# Fitting a minibinder to a stress-response barrel protein

How do you cover a greasy patch when its neighbours would rather be in water? The site considered here, on a stress-response A/B barrel domain-containing protein from Eubacteriales, is mostly helical, with a phenylalanine and leucines lying among charged and polar side chains. A binder has to accommodate both kinds of chemistry at once.

All structures and binding changes here come from computer predictions of the interface, with nothing measured.

Target sequence: MIRHILFWKYTDAVKAQHQEAEALKFLQNSVATMRGRIDGLLCIEIGLNLAGGDYDLIFYAELRDEQALQCFQQHPLHAAHRERCKDLVTARLCGDVRVGTN

Starting minibinder, 81 residues: MSEEEIEEMEIYVELFMQSFEMVMERVREVLERLRRGELSEEEAAEEIERMATFLMLFFRAFVSDIRRVLRRAREEEEKSS

In silico complex, binder last:
């Protein structure tokens, strides 16, 4: 199993307009378009970074294996989500870790 | 055009509808606060302008999503002929 973890900051535009809550809800709804619709995608969420620090949001997904991760990253629903992210979040930091049994 | 492409576009329609409802609920809250005297007319106008800006983002995202599916379907038909 692969844990696919991203950290994001809100864009300056979102912060300047005080639209963080609306942006997060929209991104959560966008993530929901993928939930249950991509083979090998076991769970998917986005939420506030409760620890604080340099990043505002955490995206978390679990993929069955590395092939499922590649298919997820190339999936049309994921591409649509990434496009929605361009105006709302920035400073992408990504980590992937293998956990559990093969 | 395949059924899978139509279903994909239906997902994007549902996302837009959810987003539109979210914004309209916020606008109703602003109008209710204005009715109760909890906001000035200027404050209410500013909030509604913020919401309108966000709707334009949602609508552009929706149009982009639909165009991408339709372009993909057209390219597949051209390769098949």
């Amino acid at each position: 199993m692969i844990r696919h973890i991203l950290f994001w900051k809100y864009t300056d535009a979102v912060k300047a307009q005080h639209q963080e809550a609306e942006a997060l809800k929209f991104l959560q709804n966008s993530v929901a378009t993928m939930r249950g619709r991509i083979d090998g995608l076991l769970c998917i969420e986005i939420g506030l970074n409760l620890a604080g620090g340099d990043y505002d949001l955490i995206f978390y997904a679990e993929l069955r294996d590395e092939q499922a991760l590649q298919c997820f990253q190339q999936h049309p629903l994921h591409a649509a989500h990434r496009e929605r992210c361009k105006d709302l979040v920035t400073a992408r930091l990504c980590g992937d870790v293998r956990v559990g049994t093969n | 055009m395949s059924e899978e492409e139509i279903e994909e576009m239906e997902i994007y329609v549902e996302l837009f509808m959810q987003s539109f409802e979210m914004v309209m609920e916020r606008v109703r809250e602003v109008l209710e606060r204005l009715r109760r005297g909890e906001l000035s007319e200027e404050e209410a106008a500013e909030e509604i302008e913020r919401m309108a800006t966000f709707l334009m983002l949602f609508f552009r995202a929706f149009v982009s999503d639909i165009r991408r599916v339709l372009r993909r379907a057209r390219e597949e038909e051209e390769k098949s002929s």

The binder meets the site with two helices. Each variant is compared with the parent, the best design up to that point. Substitutions are always in the binder, and target residues are identified as such.

## 1. What do Y12->W and S19->E do together?

With Y12->W and S19->E, the variant scores far below the parent. In the parent's first helix, Y12 rests against target L77 and A80, and S19 against target F26. The variant cannot be placed reliably on the target, so there are no new contacts to interpret. A bulkier ring or a charge beside the phenylalanine could be responsible.

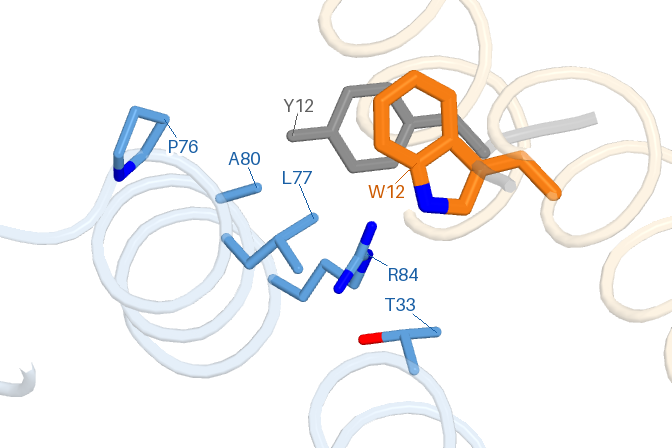
Y12->W near target L77, A80 and R84, with the old side chain gray, the new one orange and target residues blue. These views use one predicted model apiece and draw its polar contacts as dashes; only those that persist from model to model count as bonds in the text.

## 2. How does glutamine fare at position 15?

L15->Q is predicted to be strongly deleterious. From the first helix, leucine reaches target F26, N29, S30, T33 and R84. Glutamine lets go of target F26 and N29, and although binder Y12 gains a hydrogen bond to the backbone of target P76, binder R72 loses touch with that proline. A polar amide probably pays too much for leaving water here.

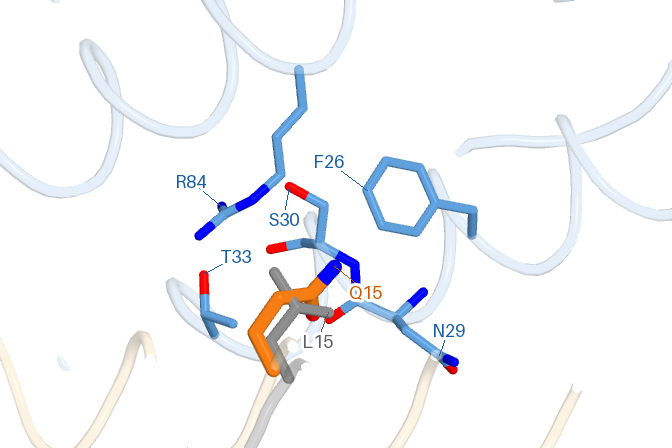
L15->Q among target F26, N29, S30, T33 and R84.

## 3. What happens with methionine at position 26?

The modelled interaction gets weaker with R26->M. The first-helix arginine only grazes target E22, whereas methionine settles against it. Elsewhere, binder M51 parts from target E22, and binder R72 from target P76. Closer packing may be poor compensation for losing a positive charge near a glutamate.

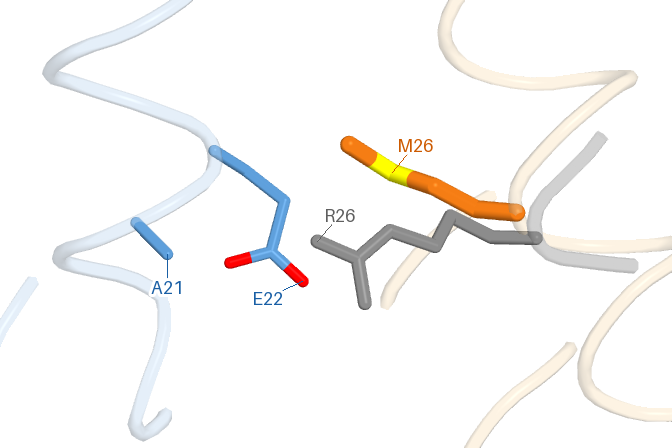
R26->M beside target A21 and E22.

## 4. What follows from R50->M and R68->E?

Predicted affinity decreases sharply with R50->M and R68->E, both in the second helix. In the parent, R50 hydrogen-bonds to the backbone of target Q17 and H18, has a backbone hydrogen bond with target Q19, and forms a salt bridge with target E22. Binder R68 lies against target A80. No dependable bound structure emerges for the variant. Losing the R50 network is a plausible cause, but the charge reversal at 68 could also matter.

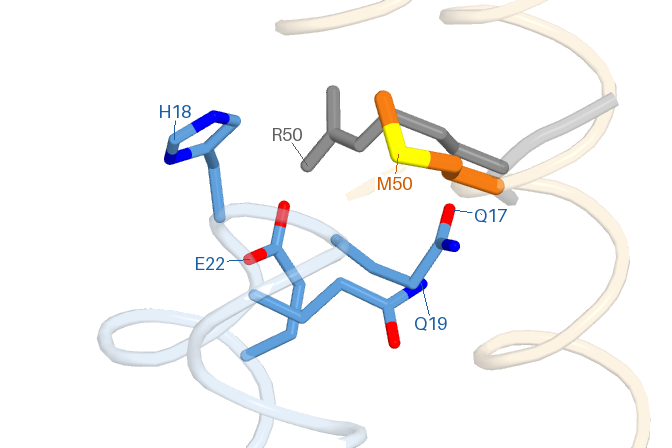
R50->M with target Q17, H18, Q19 and E22.

## 5. How do L15->M and F54->L affect the fit?

Together, L15->M and F54->L are predicted to be neutral, and the starting design remains the parent. Methionine keeps all of leucine's partners at 15. On the second helix, L54 still meets target Q19 and E22 but loses the phenylalanine's reach to target A23 and L88, while binder M51 leaves target E22. Both replacements are hydrophobic, which may explain the tolerance.

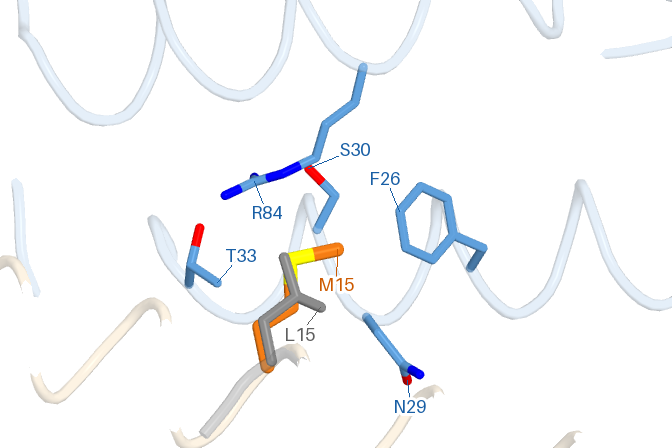
L15->M among target F26, N29, S30, T33 and R84.

## 6. What comes of S19->N with A61->S?

The variant carrying S19->N and A61->S is superior by the score and becomes the parent. N19 stays against target F26 and adds a hydrogen bond to target N29. On the second helix, S61 hydrogen-bonds to target R84, which alanine hardly reached.

Binder F54 and L57 also close on target F26, and L57 meets target L88, though L15 loses target S30 and R50 its bond to target Q17. Small polar groups seem to find useful partners here, but neither substitution can be credited alone.

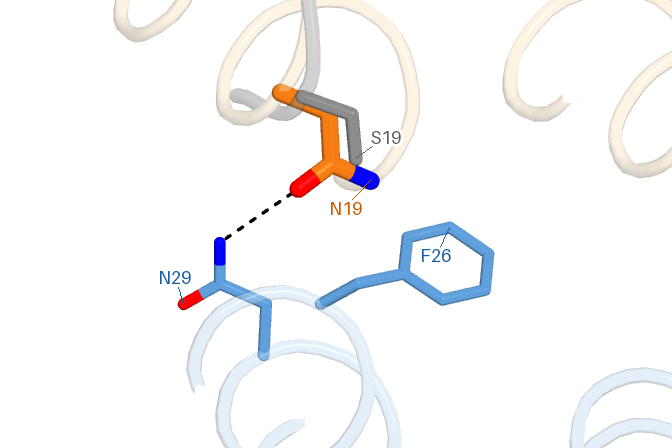
S19->N next to target F26 and N29.

## 7. How does histidine compare with tyrosine at position 12?

Y12->H scores below the parent. Histidine forms a hydrogen bond to target R84 but gives up tyrosine's contact with target L77 and A80. In this parent, covering that nonpolar patch appears to be worth more than the new bond.

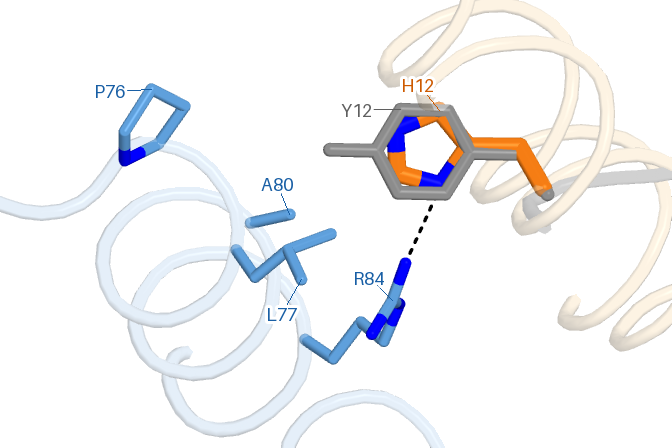
Y12->H with target P76, L77, A80 and R84.

## 8. What does leucine do at position 60?

R60->L is predicted to be deleterious. The arginine, on the second helix, forms a salt bridge with target D87, while leucine finds no lasting partner. The likely cost is that ion pair, which a shorter, uncharged side chain cannot replace.

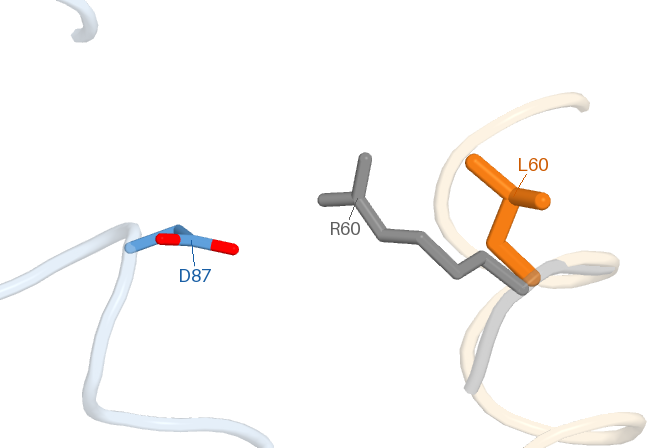
R60->L and target D87.

## 9. What is the effect of M22->W with R68->H?

M22->W and R68->H leave predicted affinity about where it was, so neither is kept. On the first helix, tryptophan retains methionine's contact with target K25 and extends to target E22. Binder S61 also comes against target F26, but H68 loses the arginine's hold on target A80. These changes may cancel, or each may matter little.

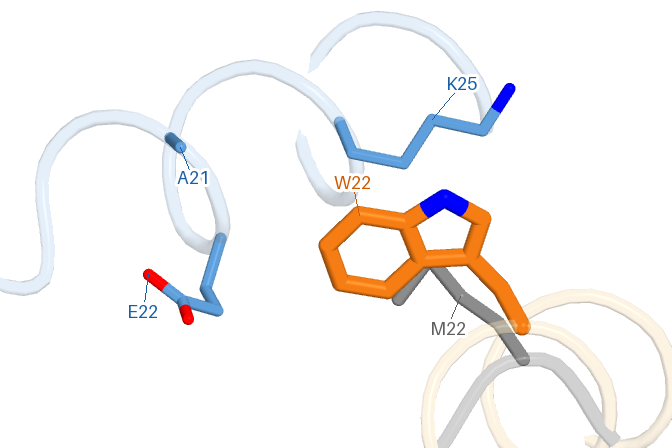
M22->W near target A21, E22 and K25.

## 10. What about aspartate at position 22?

Predicted affinity increases with M22->D, which is carried forward. Where methionine leaned on target K25, aspartate hydrogen-bonds to target N29. Binder R50 also moves against target Q19, while M51 loses target E22. A carboxylate is a good acceptor for an asparagine amide, and the nearby lysine probably makes its negative charge welcome.

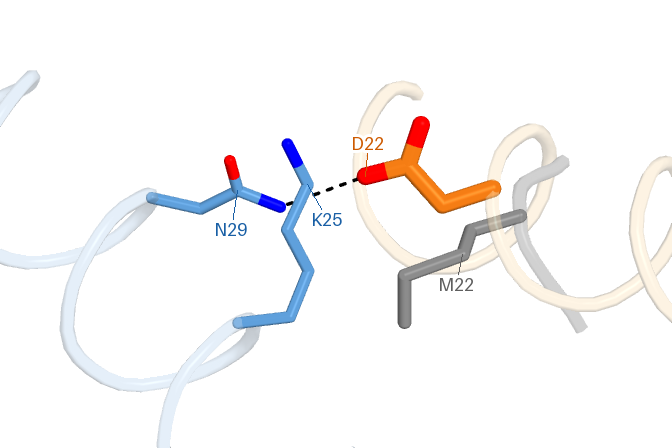
M22->D with target K25 and N29.

## 11. Ring or branched chain at position 58?

The modelled interaction gets stronger with F58->I, and this variant becomes the parent. Both second-helix side chains touch target F26, so the local contacts do not explain the gain. Elsewhere, binder D22 forms a salt bridge with target K25, and M51 returns to target E22. The smaller isoleucine may let the helices seat more comfortably.

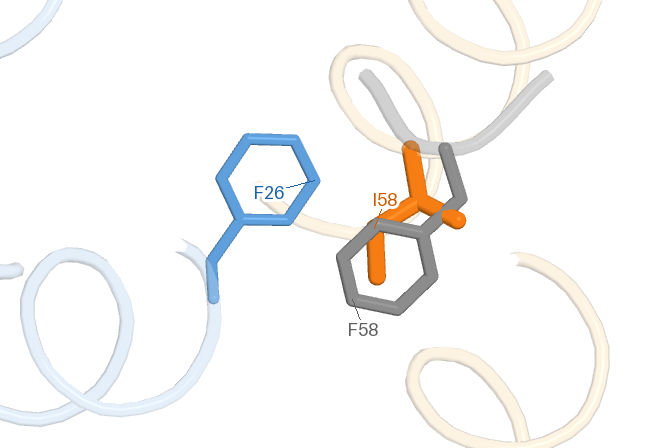
F58->I beside target F26.

## 12. How does the site respond to L15->F and R68->M?

The combination of L15->F and R68->M scores level with the parent and is set aside. F15 adds target F26 and S30 to leucine's current partners, target N29, T33 and R84. M68 keeps target A80 and E83 and adds target A79. Binder N19 and R50 also gain contacts, but R26 loses a salt bridge with target E22, perhaps offsetting the broader packing.

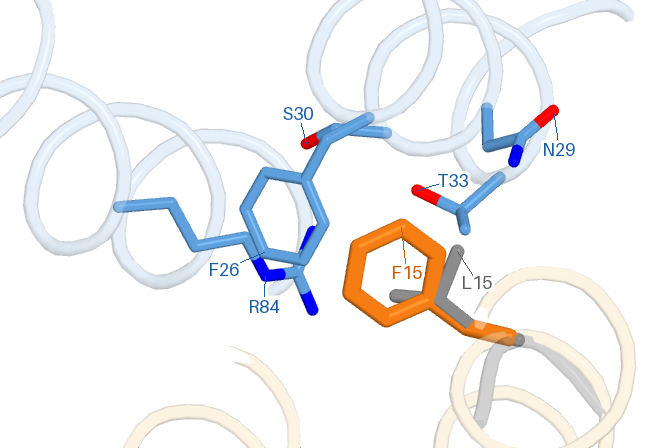
L15->F among target F26, N29, S30, T33 and R84.

## 13. What does a ring do at position 57?

L57->F is predicted to be neutral, so leucine stays. This second-helix position keeps target L88 while trading target F26 for target D87, and binder D22 loses its salt bridge with target K25. The larger side chain seems to shift the contact without improving it.

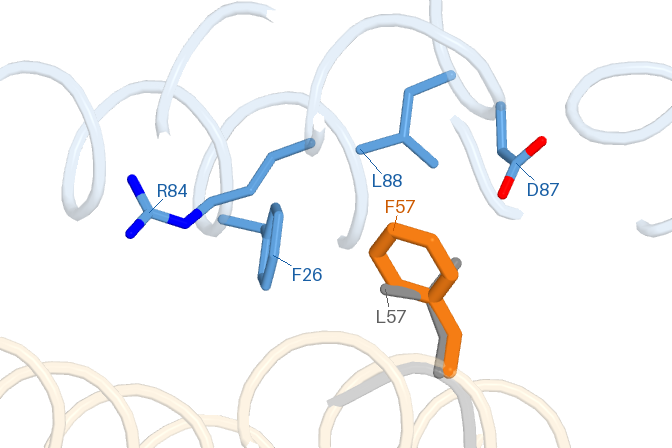
L57->F with target F26, R84, D87 and L88.

## 14. How do Y12->H and L15->F behave as a pair?

With Y12->H and L15->F, the modelled interaction is essentially unchanged, and the parent stands. H12 again exchanges target L77 and A80 for a hydrogen bond to target R84. F15 spreads onto target F26 and S30, and binder N19 nestles against target N29. Histidine alone was unfavorable earlier, so the phenylalanine may compensate, although the parent has also changed since then.

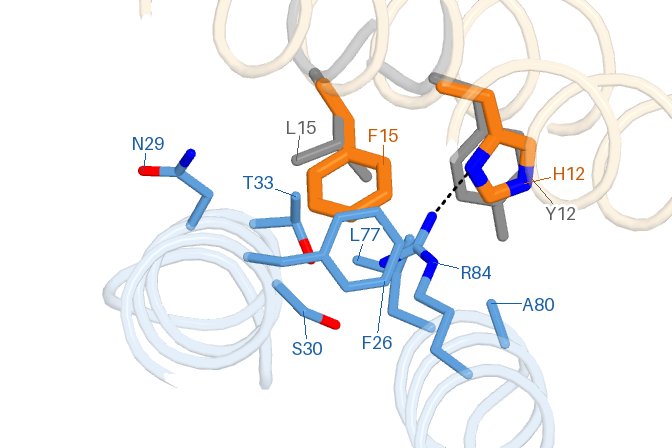
L15->F and Y12->H with target F26, T33, L77, A80 and R84.

## 15. Where do Y12->E and R50->I lead?

The variant with Y12->E and R50->I is inferior by the score. E12 abandons target L77 and A80 for a salt bridge with target R84. I50 still touches target H18 and keeps the backbone hydrogen bond with target Q19, but loses the bond to target Q17. Binder D22's salt bridge and M51's contact with target E22 go as well. Either substitution could carry the cost.

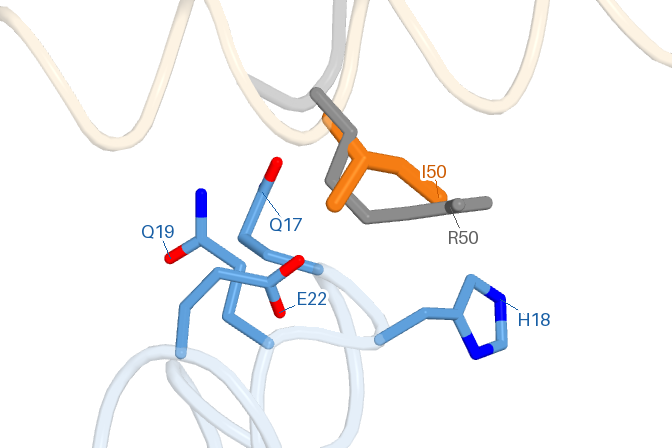
R50->I with target Q17, H18, Q19 and E22.

## 16. Amide or acid at position 18?

Q18->E makes no clear difference to predicted affinity and is not retained. The first-helix glutamine only brushes target N29, while glutamate rests against it. No hydrogen bond or salt bridge appears, which may be why the added charge counts for little.

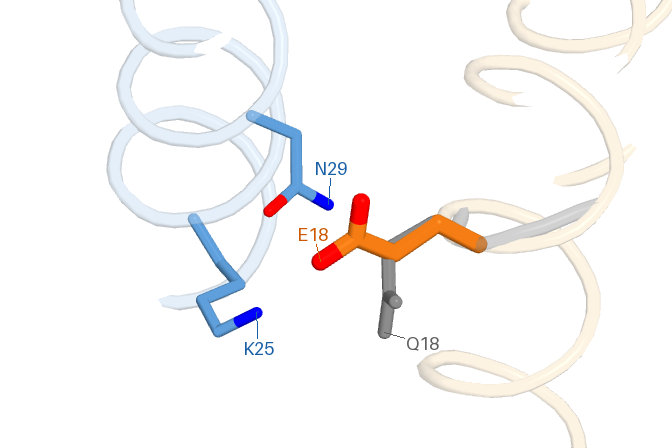
Q18->E near target K25 and N29.

## 17. What does L15->F do by itself?

Alone, L15->F scores about the same as the parent, which keeps its leucine. The ring again adds target F26 and S30. Binder N19 gains packing with target N29, R50 bonds to the backbone of target H18, and T53 to target Q19, while R26 loses its salt bridge with target E22. A busier interface need not mean stronger predicted binding.

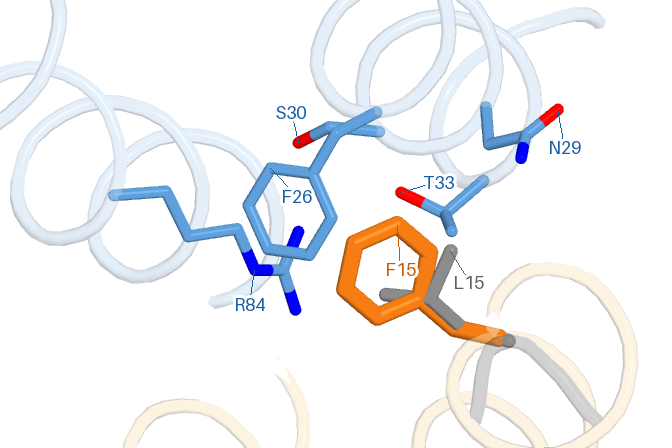
L15->F with target F26, N29, S30, T33 and R84.

## The resulting design

The best design carries S19->N, M22->D, F58->I and A61->S. It scores far above the start, and its interface is predicted with confidence.

Final sequence: MSEEEIEEMEIYVELFMQNFEDVMERVREVLERLRRGELSEEEAAEEIERMATFLMLIFRSFVSDIRRVLRRAREEEEKSS

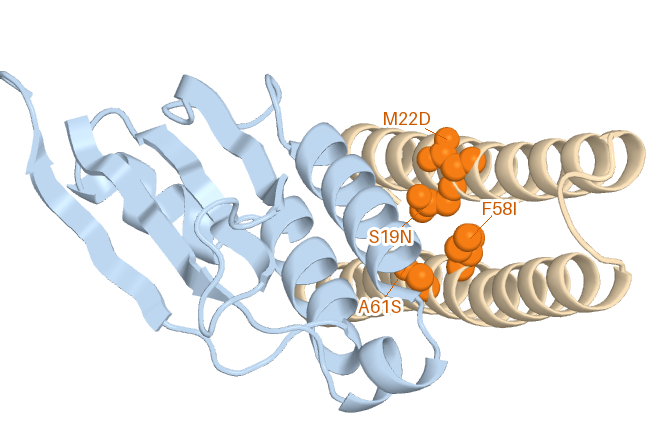
The final complex, with the target pale blue, the binder pale orange and side chains that differ from the start as orange spheres.

## What this target wants from a binder

The predictions favor hydrophobic cover with well-matched polar groups around it. Binder F54, L57 and I58 gather on target F26, with isoleucine preferred to phenylalanine at 58. Binder I11, Y12 and L15 cover the region around target T33, L77 and A80. Position 15 suits a nonpolar residue, with phenylalanine doing no better than leucine, and no variant replacing Y12 scores above its parent.

Around this core, the predictions favor aspartate at 22, facing target K25 and N29, and the pair N19 and S61. In the final model both of those touch target F26, and N19 bonds to target N29. Arginines appear worth keeping at 26 and 60, near target E22 and D87, and probably at 50, along target Q17 to Q19. Binder D65 pairs with target R84, though its contribution is untested.

The predictions argue against glutamine at 15, against replacing acid-facing arginines with nonpolar residues, and against assuming that a larger side chain or an extra contact will help.